A minibinder against a Blastocatellia nucleotidyltransferase

A glutamate stands on the helical surface of this target, a nucleotidyltransferase from Blastocatellia, offering a negative charge beside a nonpolar stretch of alanine, valine, leucine and methionine. A 65-residue minibinder meets that surface with its first two helices. The structures here come from modelling, and every effect on binding is computed rather than measured.

The target, possibly one domain of the enzyme: MEKTLRVLNRMVKDGVIERYAIGGAVAAIFYVEPINTNDLDIFFHVQDPSAGLDILAPLYEYLGYLGYKGQGEAIDIEGWPVQFLPVFNPLLEEAVEQAKEVRFQRTKTNVMQAEHLVAIMLRQA

The starting binder: HMSPEELDEFIRDFLPVLKEFRKKYDKEGGLATKMIIKALFEIKKDPSLAKDIYKKFYNPVYFGQ

Backbone model:
Amino acid sequence: MEKTLRVLNRMVKDGVIERYAIGGAVAAIFYVEPINTNDLDIFFHVQDPSAGLDILAPLYEYLGYLGYKGQGEAIDIEGWPVQFLPVFNPLLEEAVEQAKEVRFQRTKTNVMQAEHLVAIMLRQA
Amino acid sequence: HMSPEELDEFIRDFLPVLKEFRKKYDKEGGLATKMIIKALFEIKKDPSLAKDIYKKFYNPVYFGQ
């Protein structure tokens, strides 16, 4: 996981994404106990969302340049299947903006606050 | 069972209550965060409990007992 987070942080540094937060099951499990997880859900926004209808295309192009190829909904990044989810409503924008910075091993990352995980789950119900 | 409009209103009420609960009580080793995550799993397992679980955070006496 740490190598996966370093790739995500490089995407921020290189301007491919502006800010991201870990959501979904991995974020919830992060707060309680380690459990094997399936997908790493990355909620993100970009500096220029007016870039057209395909916000994901620049991410896939960048990751392809780094040697990561994905088919379908998830891209395997350093042994973890990663799903990139653009923020598209005010709840998700707030969740990413107010995400908690935490440390996983030697790497900093952003994890959604518990209240947002509840609100997002309720919206999906 | 809530309508979409009722669900939106419920979320708008619930989110600030959870934020205030976390800000007030999380200083004690992340206890509030863990309780909110427990609530997440309980509601995911049985969504009909959402309103009852909301009351626990609006009136924090329940978690102290």

The glutamate is the target's Glu115. Every change is made in the binder, and each mutant is built from and compared with the working design, the best so far.

1. The first mutant has asparagine in place of Asp8, leucine in place of Arg22 and phenylalanine in place of Ile43. Asp8 and Arg22 form salt bridges with the target's Arg123 and Glu115 respectively, and Ile43 rests on its Met121. Predicted affinity sinks far below the working design's, and no reliable complex emerges. Leucine cannot balance a glutamate's charge, which may matter, but the three changes cannot be separated.

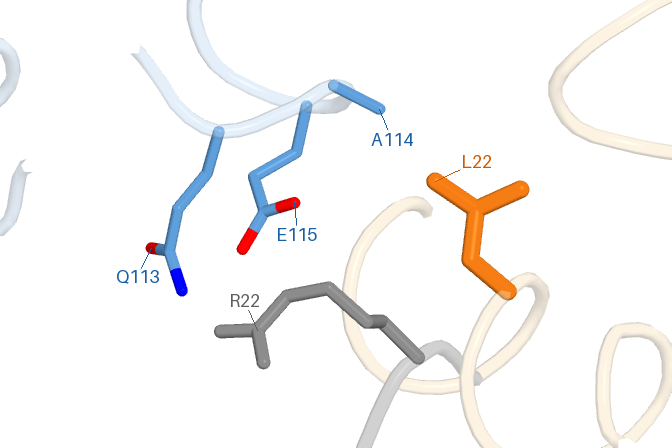
Leucine in place of Arg22 near the target's Gln113, Ala114 and Glu115, with the old side chain gray, the new one orange and target residues blue. The close-ups each come from a single predicted structure, whose polar contacts are dashed; the text counts only contacts that most of the models share.

2. Lys44, in helix 2, only grazes the target's Met121. Where phenylalanine is put in place of Lys44, modelled affinity falls steeply, and the binder finds no dependable position. So light a contact hardly explains this; perhaps a rigid ring fits poorly where a flexible, charged chain can turn toward water.

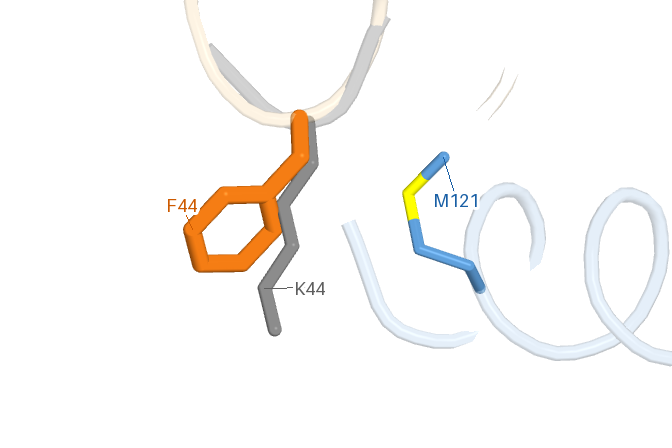
Phenylalanine in place of Lys44, with the target's Met121.

3. Helix 1 receives glycine in place of Asp8, the partner of the target's Arg123, and valine in place of Ile11, which lies against its Leu122 and Arg123. Computationally, this mutant binds very unfavorably compared with the working design, and its placement is uncertain. Glycine and valine both favor helices less than the residues they replace, so together they may loosen this segment.

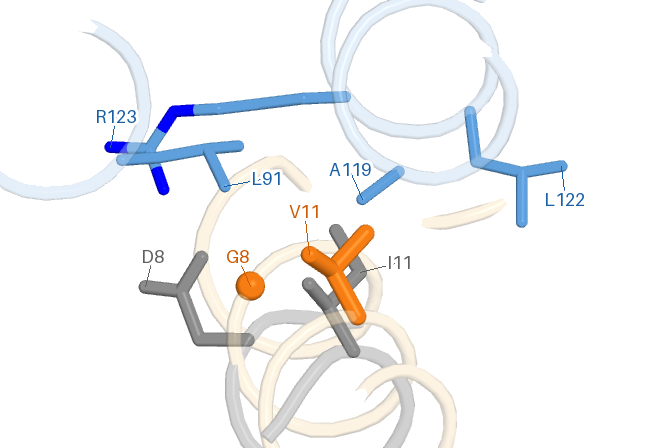
Glycine in place of Asp8 and valine in place of Ile11, near the target's Ala119, Leu122 and Arg123.

4. Pro60 sits in helix 3 and has no lasting contact with the target. Think of alanine in place of Pro60 as a predicted upgrade to binding. Alanine makes no lasting contact either, so the interface offers no explanation, though restoring a backbone NH may steady the binder's own fold. This mutant becomes the working design.

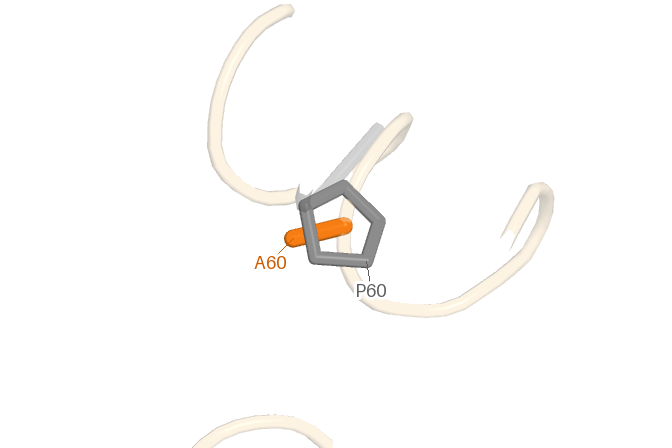
Alanine in place of Pro60, with no target residue close enough to draw.

5. Next come valine in place of Leu7, serine in place of Leu15 and tryptophan in place of Ile37. On the target, Leu7 touches Leu122, Leu15 covers Glu115 and His116, and Ile37 nestles among Ala28, Tyr31, Val32 and Ala114. Computed affinity drops far below the working design's, with no trustworthy arrangement of the pair. Helix 1 may lose nonpolar cover, helix 2 may be crowded, or both.

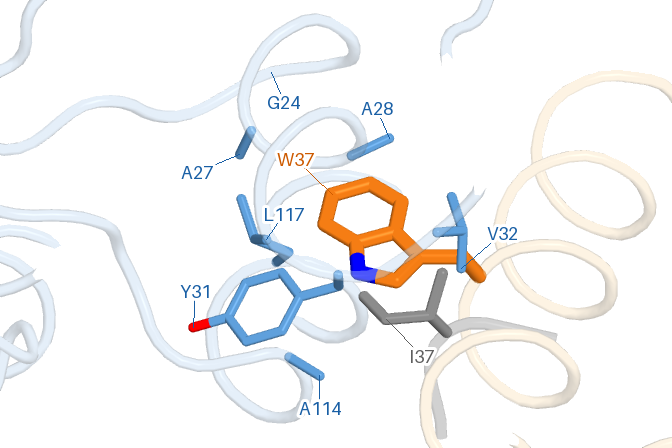
Tryptophan in place of Ile37, among the target's Ala28, Tyr31, Val32 and Ala114.

6. Thr33, in helix 2, leans on the target's Tyr31. With alanine in place of Thr33, predicted affinity is preserved. Alanine still reaches the ring, suggesting that a methyl group suffices and the hydroxyl adds little. The working design keeps threonine.

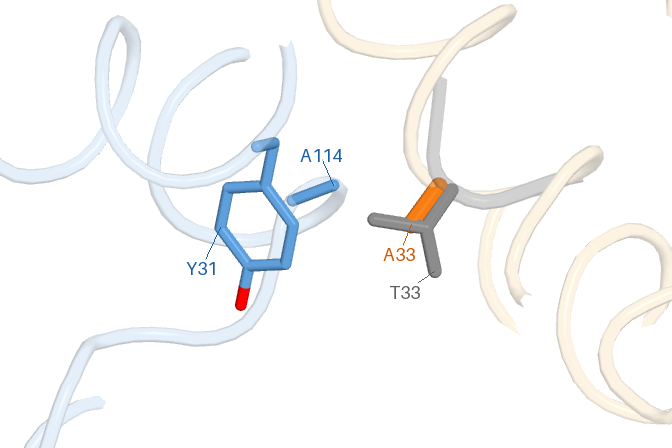
Alanine in place of Thr33, near the target's Tyr31 and Ala114.

7. This mutant carries leucine in place of Ile37, from the hollow beside the target's Tyr31, and alanine in place of Ile43, which rests on the target's Met121. Computationally, it binds unfavorably compared with the working design. Leu37 keeps the target's Tyr31 and Ala114 but loses Ala28 and Val32, while Ala43 only brushes Met121 and Leu122. The binder's Phe10 also leaves Leu122, although its Leu7 and Lys44 gain contacts. Thinner packing along helix 2 is a plausible cause.

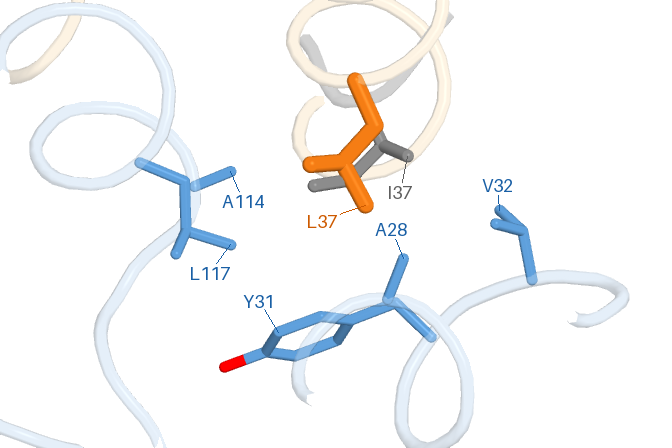
Leucine in place of Ile37, near the target's Ala28, Tyr31, Val32 and Ala114.

8. Threonine in place of Asp8 alters the residue that pairs with the target's Arg123. Think of it as a neutral change for predicted binding. Threonine holds no persistent contact, so the salt bridge appears dispensable, as ion pairs exposed to water often are. The change is not carried forward.

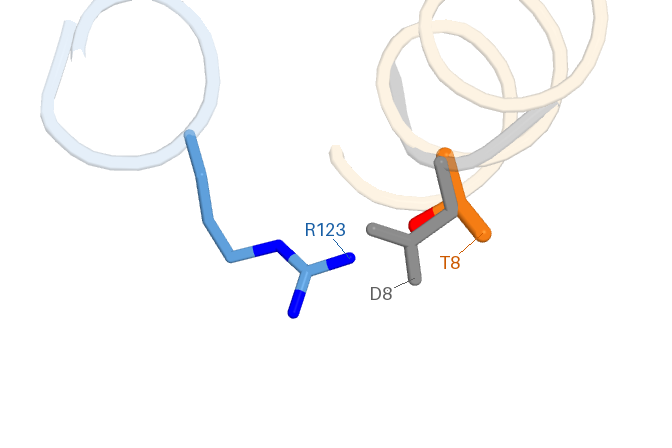
Threonine in place of Asp8, with the target's Arg123.

9. Glutamine goes in place of Leu7, which touches the target's Leu122, and serine in place of Lys19, which bridges to its Glu94 and lies along Glu115. Predicted affinity stays about level with the working design's. Gln7 hydrogen-bonds to the backbone of the target's Ala125, and Ser19 to Glu115. These bonds may offset the lost contacts, but neither change is kept.

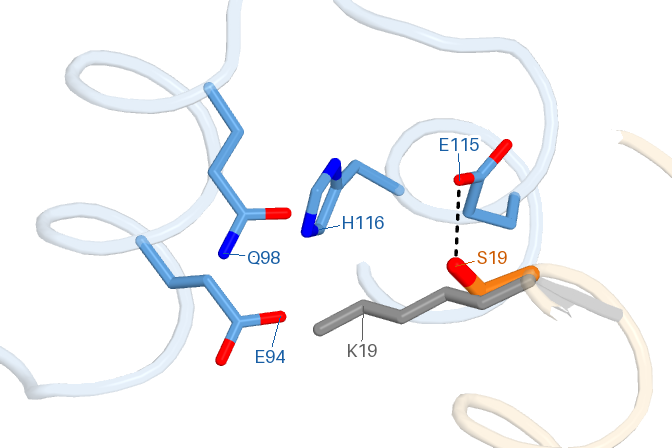
Serine in place of Lys19, near the target's Glu94, Gln98, Glu115 and His116.

10. Ile11 contacts the target's Ala119, Leu122 and Arg123, and Lys19 pairs with its Glu94. Where valine is put in place of Ile11 and arginine in place of Lys19, computed affinity holds about steady. Valine keeps the same partners, and the binder's Leu15 now also meets Ala119. Arginine bridges to the target's Glu94 and Glu115 and hydrogen-bonds to Gln98 and His116. The richer network brings no evident net gain, perhaps because polar groups must shed water to form it. The working design stands.

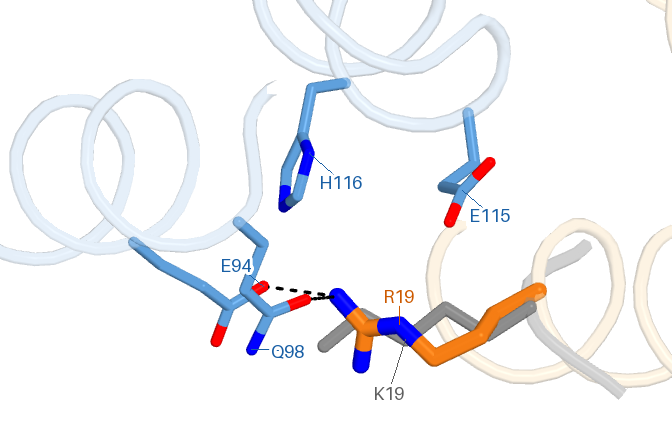
Arginine in place of Lys19, near the target's Glu94, Gln98, Glu115 and His116.

11. The changes are glutamate in place of Phe14, which covers the target's Val118 and Leu122, and phenylalanine in place of Leu40, which meets its Leu117, Val118 and Met121. In the calculation, this mutant binds far less favorably than the working design. Phe40 keeps those partners and adds Gly24, Ala25 and Ala28, but Glu14 merely skims Arg123. Helix 1 seems to shift: Leu7 and Ile11 leave the target's Leu122, Leu7 meets its Asn89 and Leu91, and Asp8 loses its salt bridge. A carboxylate may suit the nonpolar patch poorly, or the new ring may displace the binder.

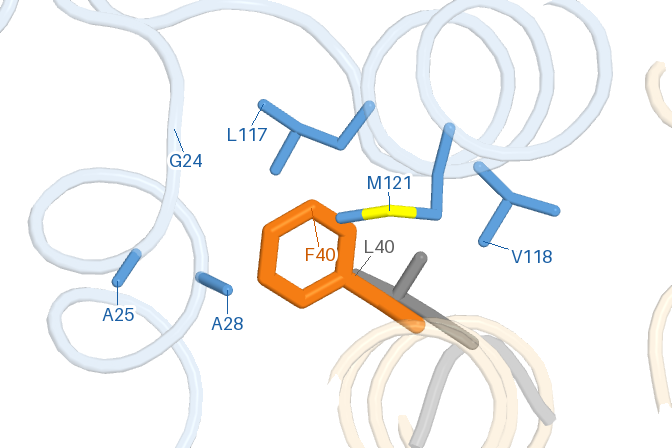
Phenylalanine in place of Leu40, near the target's Ala28, Leu117, Val118 and Met121.

12. Leu18 lies against the target's Glu115 and Val118, while Ala50, in helix 3, just reaches its Leu122. Think of glutamate in place of Leu18, with proline in place of Ala50, as a large predicted downgrade to binding. No convincing complex results. An acid beside Glu115 invites repulsion and proline can disrupt a helix, so either could be responsible.

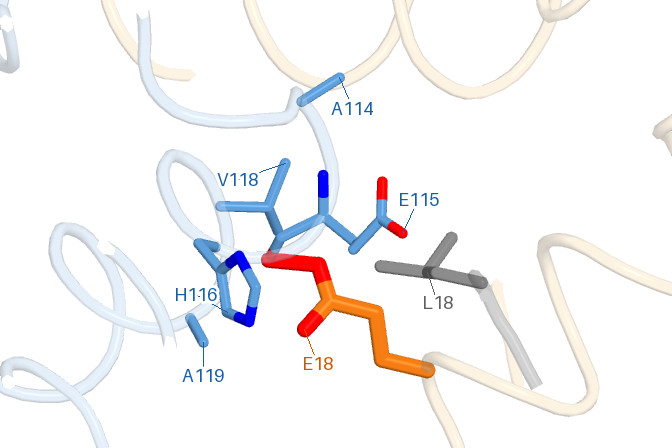
Glutamate in place of Leu18, near the target's Glu115 and Val118.

13. This mutant has lysine in place of Asp8, the partner of the target's Arg123, and methionine in place of Ile37, beside the target's Tyr31. Its predicted affinity rises above the working design's. Methionine retains the target's Ala28, Tyr31, Val32 and Ala114 and extends to Leu117, while lysine brings a like charge near Arg123. A longer, pliable chain may fill the hollow better, though neither change is tested alone. Both enter the working design.

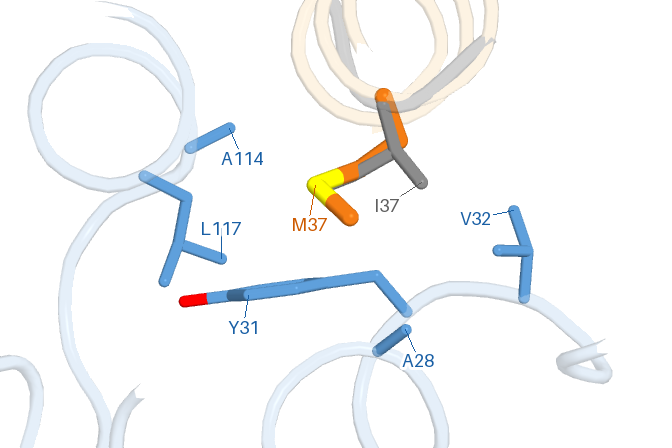
Methionine in place of Ile37, among the target's Ala28, Tyr31, Val32, Ala114 and Leu117.

14. Leu15 covers the target's Glu115 and His116. Where serine alone is put in place of Leu15, modelled affinity slips sharply, and the binder has no secure placement. Even polar residues offer carbon surfaces for packing, and serine is probably too small and polar to cover them. This change could by itself account for the fifth mutant's result.

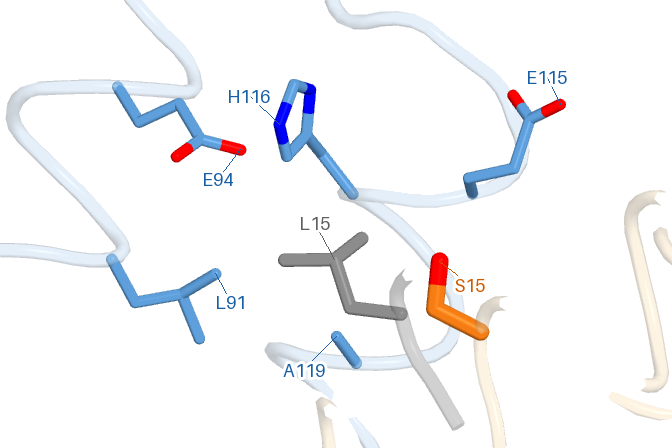
Serine in place of Leu15, near the target's Glu115, His116 and Ala119.

15. Arg22 both lies along the target's Glu115 and pairs with its charge. Computationally, the binder carrying asparagine in place of Arg22 binds much less favorably than the working design, and the complex is poorly defined. Asparagine can form hydrogen bonds, but it is short and neutral, so reach, charge or both seem to matter.

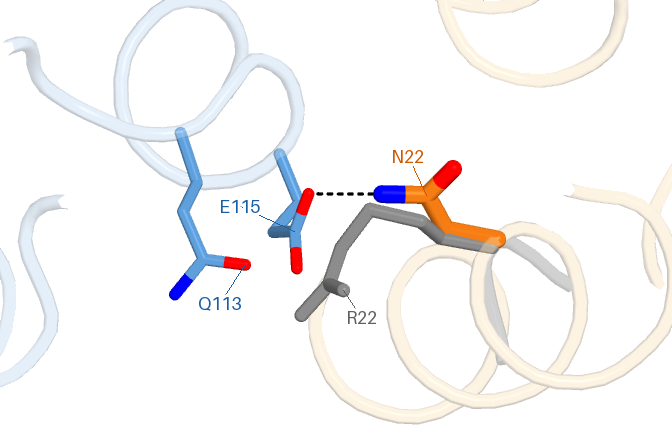
Asparagine in place of Arg22, near the target's Gln113 and Glu115.

16. The same partner of the target's Glu115 is changed again, with leucine in place of Arg22, this time on its own. Think of it as a severe downgrade to predicted binding, again without a credible complex. Since neither a polar nor a nonpolar neutral residue serves, the long, positively charged side chain is probably what counts.

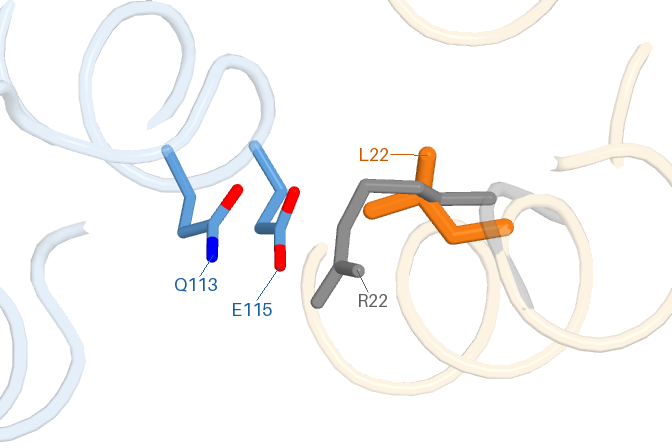
Leucine in place of Arg22, overlaid on the working design's pose near the target's Gln113 and Glu115.

17. Three changes come together: leucine in place of Phe14, alanine in place of Thr33 and lysine in place of Leu40. On the target, the old residues touch Leu122, Tyr31 and the Leu117, Val118 and Met121 cluster, respectively. Computed affinity climbs above the working design's. Leu14 lightly touches Val118 and Leu122, Ala33 keeps Tyr31, and Lys40 keeps the cluster, presumably through its hydrocarbon stem. The binder's Lys44 settles against Met121, while its Met37 loses Val32. These contacts do not clearly explain the gain, and no single change can claim it. All three are carried forward.

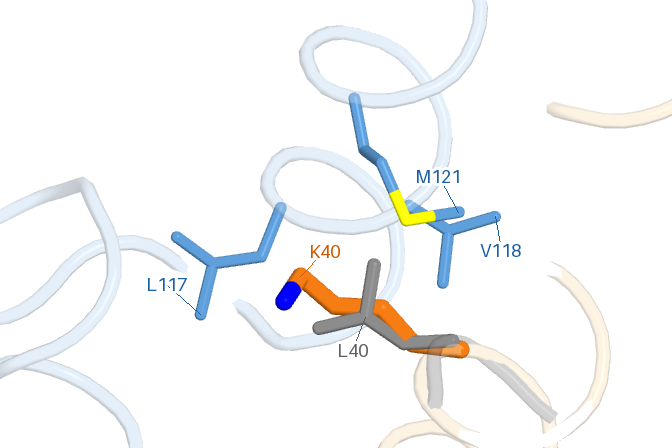
Lysine in place of Leu40, against the target's Leu117, Val118 and Met121.

18. The binder's Leu31, in helix 2, and Leu49, in helix 3, make no sustained contact with the target. With lysine in place of each, predicted affinity is essentially unchanged. Both lysines also stay clear of the interface, which probably explains why they are tolerated. Neither is kept.

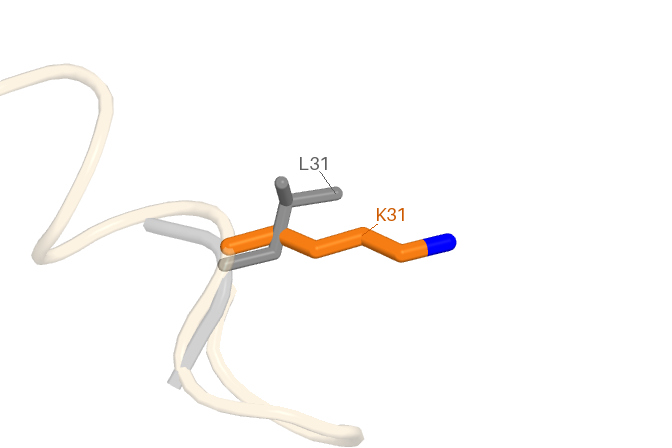
Lysine in place of the binder's Leu31, with no target residue close enough to draw.

19. Tryptophan goes in place of Phe10, which rests on the target's Leu122, and alanine in place of Leu14, which skims its Val118 and Leu122. Computationally, this mutant binds far less favorably than the working design. Trp10 reaches both Val118 and Leu122, while Ala14 loses touch with the target. A larger ring may be unable to make up for a gap one turn away, or may itself disturb the helix packing.

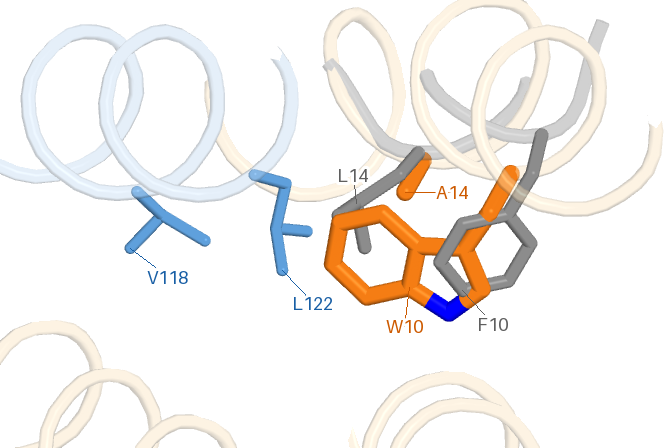
Tryptophan in place of Phe10 and alanine in place of Leu14, near the target's Val118 and Leu122.

The best design is the seventeenth mutant, which differs from the start by Lys8, Leu14, Ala33, Met37, Lys40 and Ala60. It is predicted to bind far better than the starting binder, and its interface is modelled with confidence.

Its sequence: HMSPEELKEFIRDLLPVLKEFRKKYDKEGGLAAKMIMKAKFEIKKDPSLAKDIYKKFYNAVYFGQ

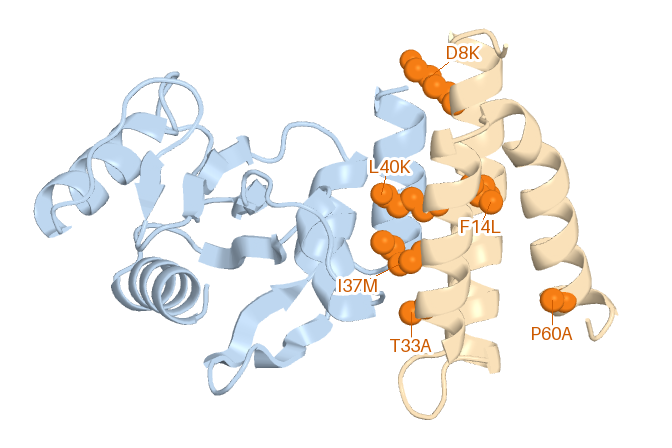
The final complex, with the target pale blue, the binder pale orange and side chains that differ from the start as orange spheres.

The predictions favor a binder that surrounds the target's Glu115, with arginine at position 22 to meet its charge and leucines at 15 and 18 to cover the surface around it. Position 19, near the target's Glu94, accepts varied polar residues, and position 8 needs no salt bridge. The rest of helix 1 covers the target's Leu122 with Leu7, Phe10 and Ile11, backed by leucine or phenylalanine at 14.

On helix 2, the models favor flexible chains with ample hydrocarbon: methionine at 37 in the hollow by the target's Tyr31 and Leu117, and lysines at 40 and 44 beside Ile43 over the target's Met121. Ile36 and Phe41 meet the target's Ala114 and Val32, and a small residue suffices at 33. Away from the interface, alanine is preferred to proline at 60.

The clearest things to avoid are a neutral residue at 22, serine at 15 and phenylalanine at 44. Acids at 14 or 18, alanine at 14 or 43, large rings at 10, 37, 40 or 43, and glycine at 8 or proline at 50 are also suspect, although each appears only alongside other changes.